The target was a DUF192 domain-containing protein from the Bacteroidota/Chlorobiota group: MKYSIFLVLLVLLTASCQDSSETIPPPSLPEIPFRVDGTLDFLRVGEPILSLDIEIADTDSLRERGMMQRTSFPPESGMLFVFDAQEPRQFWMGNTPLSLDLLFISMDSVVVDIAKRAKPFSDEPIVGGQPAQFVLEVPGGFTDTRGIVEGDRIRWVRN

The starting design was an 84-residue minibinder: NEEREALEKEYEKAKEFYELLKDSYEDFEKKYAKRLKERAENPEEATEKDLKEDEAMAERYEYAKLVLAQQETIYLALKEEVAQ

All structures and binding effects described here were inferred by computation, and none was measured.

The site lay in the target's loops, where L29, P97, L98, P120 and F121 offered a nonpolar surface bordered by charged K119, D123 and E124. The binder's first helix laid F17, L20, L21 and S24 against it, while its D27 and K31 formed salt bridges with target K119 and E124. On the second helix, Y63, A64 and V67 gathered around target F121, L66 touched target L29, and R60 paired with target D123.

The first mutant combined L21V and Q70S, and its predicted binding was far weaker than that of the starting design. Binder L21 had rested against target P97, P120 and F121, whereas Q70 had only grazed target S28 and L29. The mutant could not be placed reliably on the target. Valine is shorter than leucine and may have failed to reach those rings, although Q70S could have contributed.

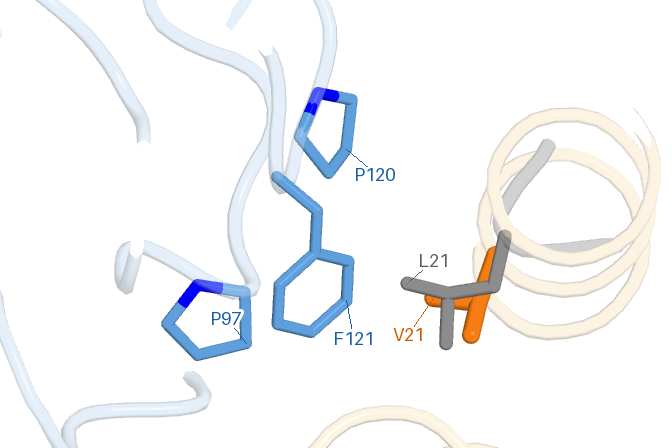
L21V is shown beside target P97, P120 and F121, with the old side chain gray, the new one orange and target residues blue. Throughout, dashed lines are the polar contacts of just the one model drawn; the text counts only contacts that most of the models share.

With F17W, Q70N and T73A, the binder was predicted to hold the target more tightly. W17 kept the phenylalanine's contacts with target T71 and L98, added packing against P97 and hydrogen-bonded to that proline's backbone. Tryptophan's ring NH can donate such a bond, which phenylalanine's ring cannot. On the second helix, N70 settled against target L29, and A73 against target P26. Binder E16 also gained a salt bridge to target R117, while K31 lost its bridge. The three swaps shared the credit and were carried forward.

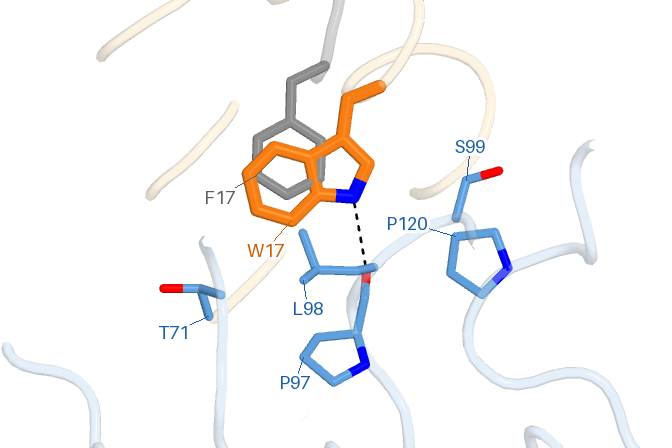
F17W is shown with target T71, P97 and L98.

R60H with Y63T appeared, in the prediction, to impair binding severely. Binder R60 had bonded to the backbone of target G94 and paired with D123, and binder Y63 had lain against target Q69, P97 and F121. No dependable bound arrangement emerged. Both replacements were shorter, so they plausibly fell short of these partners.

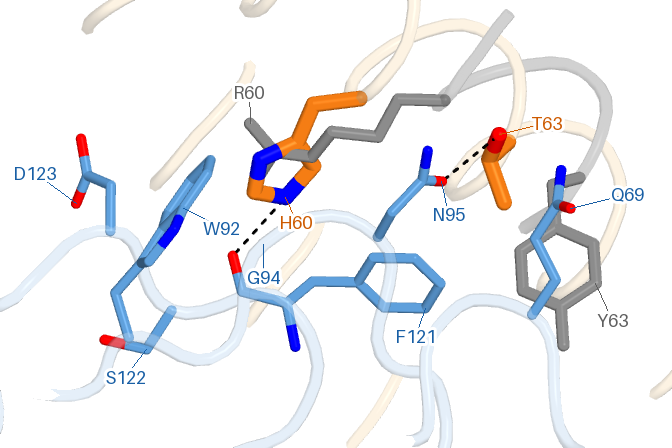
R60H and Y63T are shown with target Q69, G94, F121 and D123.

For the mutant with S24Y, Y63R and N70M, the forecast was much worse binding. Binder S24 had touched target K119 and bonded to the P120 backbone, while binder N70 had met target L29. The new contacts were uncertain, but tyrosine may have crowded the serine's spot, and arginine at 63 would have brought a charge against nonpolar target P97 and F121.

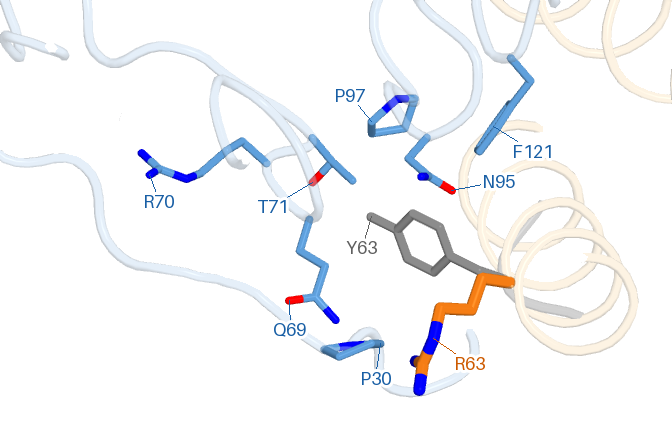
Y63R is laid onto the earlier design's pose, near target Q69, P97 and F121.

The L20Y and L21I mutant was expected to bind far more weakly than the best design so far. Both binder leucines had touched target P120, with L21 also reaching target F121, and no convincing complex was found without them. Isoleucine is as greasy as leucine but branches closer to the backbone, so its shape, or the bulk of tyrosine, may have spoiled the fit.

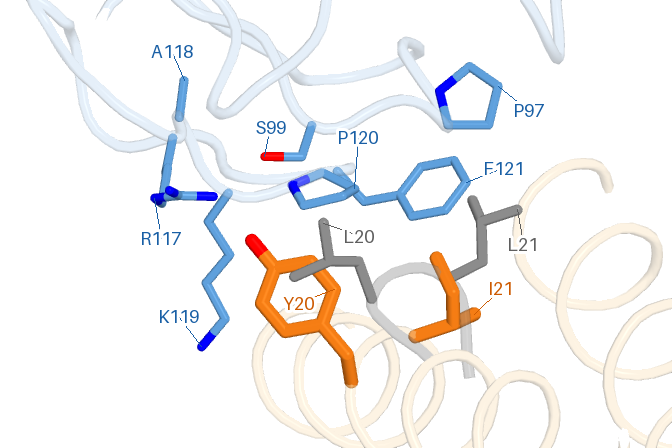
L20Y and L21I are shown with target P97, K119, P120 and F121.

As for L21M with D27L, the binder ended up with much worse predicted binding. M21 still met target P120 and F121, but L27 made no lasting contact where aspartate had paired with target K119. The binder shifted, bringing its S24 against target F121, and its D23 also lost a bridge to K119. Stripping that lysine of acidic partners was a plausible cost, though methionine's part could not be separated.

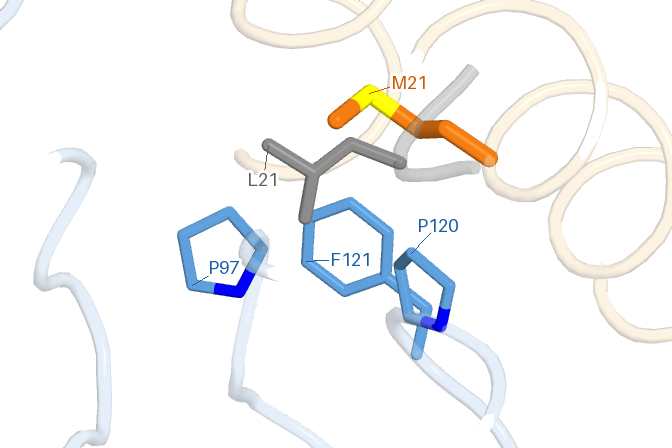
L21M is shown with target P97, P120 and F121.

Next came D23Y with V67M, whose computed binding was far weaker than that of the best design so far. Binder D23 had paired with target K119, and V67 had nestled among target L29, P97 and F121. The mutant's placement was unresolved. Tyrosine removed a complementary charge, and methionine may have been too long for the valine's space.

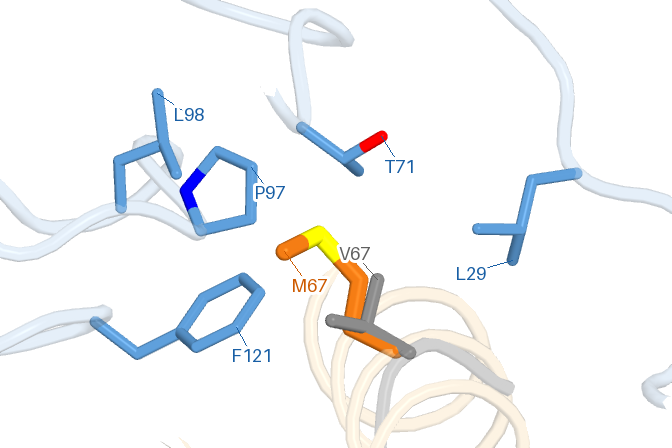
V67M is laid onto the earlier design's pose, near target L29, P97 and F121.

With D23G, A64S and V67A, the binder was predicted to grip far less tightly, and its position on the target was uncertain. Glycine removed an acid facing target K119 and tends to loosen helices. Serine put a polar group where binder A64 had touched target F121, and alanine trimmed the nonpolar side chain at 67. Any of these could have hurt.

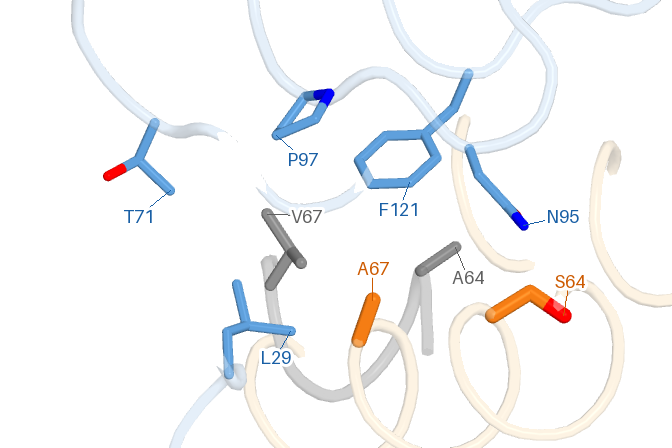
V67A and A64S are shown with target L29, P97 and F121.

D27E with R60N improved the modelled binding. E27 preserved the salt bridge to target K119 with a longer side chain. N60 gave up arginine's bridge to target D123 and its bond to G94, instead packing against target G94 and F121 and hydrogen-bonding to the backbones of N95 and F121. A compact amide can both donate and accept hydrogen bonds, which may suit these loops. Elsewhere, binder L21, F28 and K31 picked up target P97, D123 and E124 respectively, while binder E16 and D23 lost their salt bridges. Both swaps were kept.

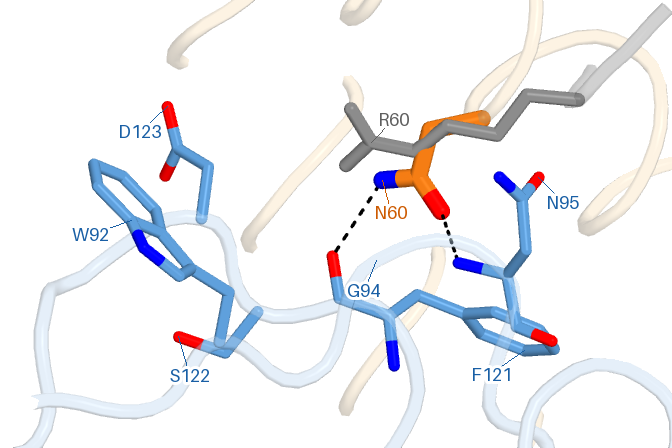
R60N is shown with target G94, N95, F121 and D123.

For W17Y, N60R and A69E together, the predicted result was worse binding. Y17 retained the bond to the target's P97 backbone and the contact with L98, but no longer packed against T71 or P97. R60 recovered its bridge to target D123 at the expense of asparagine's backbone bonds, and binder E69 found no stable partner. The restored bridge apparently did not make up for the losses.

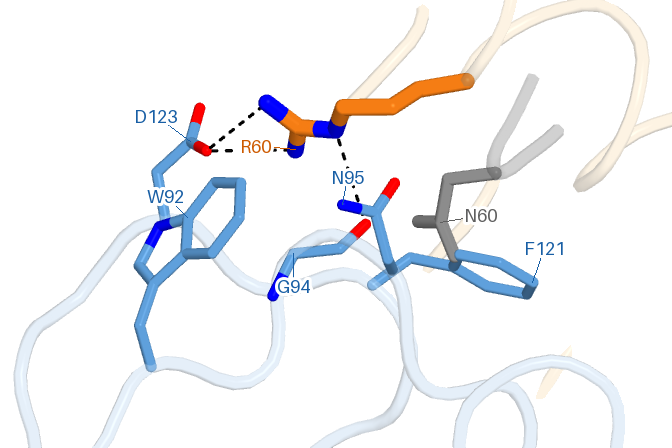
N60R is shown with target W92, G94, N95, F121 and D123.

The E59Y and A64L mutant was expected to show weaker binding than the best design so far. Binder E59 had only brushed target N95, whereas Y59 hydrogen-bonded to target Q69, and L64 still touched target F121. However, binder L21, S24 and F28 lost their packing against target P97, P120 and D123. The larger side chains may have propped the first helix away from the site.

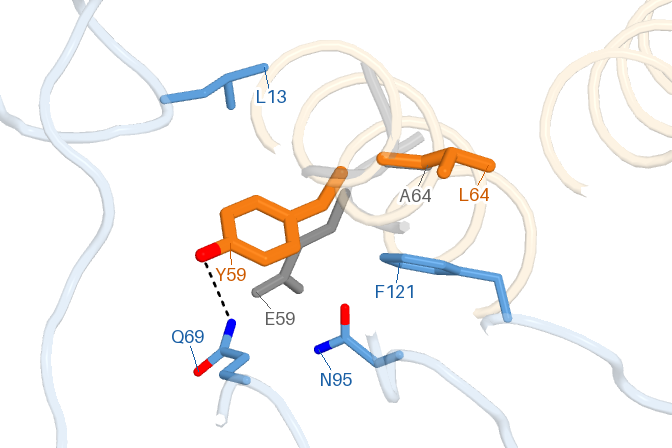
E59Y and A64L are shown near target Q69, N95 and F121, with the old binder laid onto the new pose.

As for L21F with A69V, computed binding ended up far worse, with no trustworthy placement. Binder A69 had scarcely reached target P26, so suspicion fell more on position 21, where a rigid ring may not have fitted among target P97, P120 and F121. Neither swap was tested alone, however.

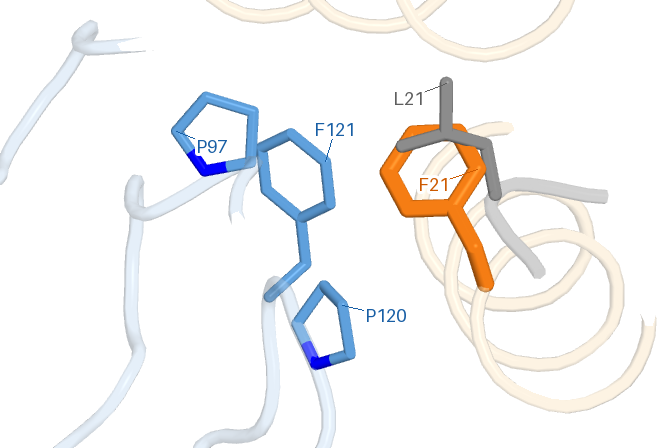
L21F is shown with target P97, P120 and F121.

The next mutant carried K31R and A69K, and its predicted binding fell far below that of the best design so far. Binder K31 had bridged target D123 and E124. Arginine kept D123 and bonded to the target's F121 backbone, but let go of E124. Binder K69 made no persistent contact. Meanwhile, binder N60 lost its packing on target G94 and its bond to the N95 backbone, and binder F28 left D123. These indirect losses may explain part of the drop.

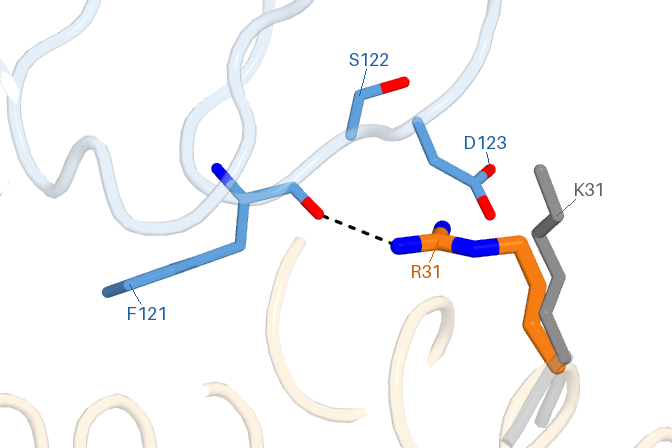
K31R is shown near target F121, S122 and D123, with the old binder laid onto the new pose.

With L20G, Y63F and N70R, the modelled binder held on far less tightly. G20 hardly reached target P120, where leucine had packed. F63 kept target Q69, P97 and F121 but lost N95, while binder R70 touched target P27 and L29. The binder shifted, and its W17 came off target T71. Losing the leucine or the tyrosine hydroxyl could have unsettled the fit despite the new contacts.

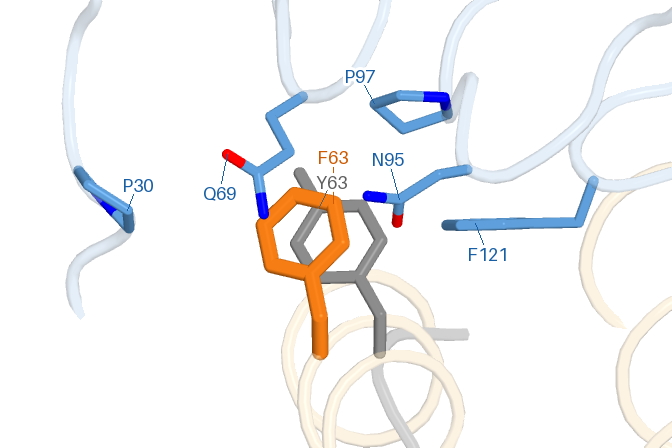
Y63F is shown with target Q69, N95, P97 and F121.

E59S with N60L was predicted to impair binding greatly, and yielded no credible complex. Leucine is close to asparagine in size, but its side chain cannot hydrogen-bond to the backbones of target N95 and F121. That seemed the likelier cause, since binder E59 had made so little contact.

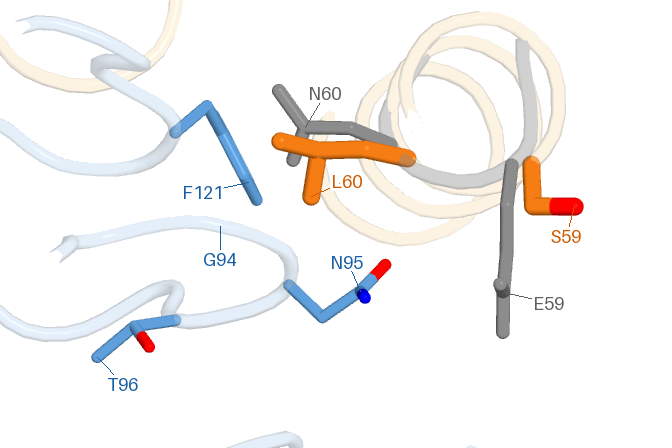
N60L and E59S are laid onto the earlier design's pose, near target G94, N95 and F121.

For E59L with Y63Q, the computed verdict was much worse binding. Binder Y63 had spread across target Q69, N95, P97 and F121, a surface that a slender, polar glutamine would probably cover poorly. With no reliable structure for the mutant, the role of binder L59 remained unknown.

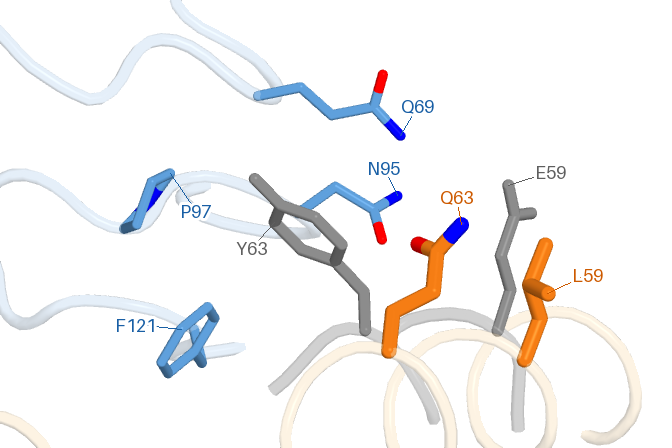
Y63Q and E59L are laid onto the earlier design's pose, near target Q69, N95, P97 and F121.

The S24A and E59K mutant was expected to bind more strongly than the best design so far. A24 kept serine's contact with target P120 and added K119, while K59, like the glutamate before it, only skimmed target N95. Alanine favors helices and may have suited the proline ring and the lysine's hydrocarbon stem, but so small a change in contacts did not fully explain the gain. Both swaps were retained.

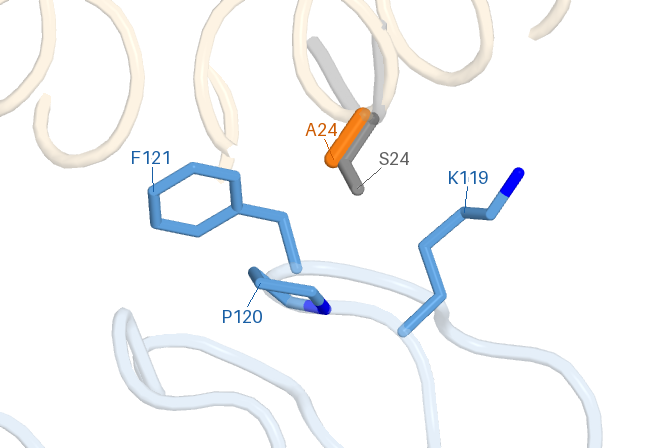
S24A is shown with target K119, P120 and F121.

That mutant was the best design overall, with far better predicted binding than the start. It carried F17W, S24A, D27E, E59K, R60N, Q70N and T73A: NEEREALEKEYEKAKEWYELLKDAYEEFEKKYAKRLKERAENPEEATEKDLKEDEAMAKNYEYAKLVLANQEAIYLALKEEVAQ

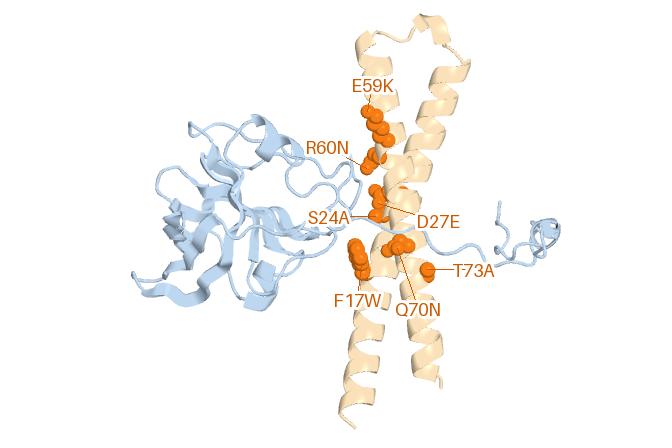
The whole final complex is shown with the target pale blue, the binder pale orange and side chains that differ from the start as orange spheres.

Because swaps always came in groups, the preferences at single positions remained inferences. The predictions favored close nonpolar packing around target P97, P120 and F121, supplied by binder leucines at 20 and 21, tyrosine at 63, valine at 67 and small alanines at 24 and 64. They also favored side chains that hydrogen-bonded to the target's loop backbone: tryptophan at 17 for P97, asparagine at 60 for N95 and F121, and asparagine at 70 for P27. At the edges, the best design set an acid at 27 against target K119, F28 and K31 against target D123, and L66 and A73 along the target's stretch from P26 to L29. The predictions argued against replacing binder L20, L21 or Y63, even with close relatives, as well as against resizing V67, adding bulk at 24 or 64, removing the charge at 27, or giving up the amide at 60.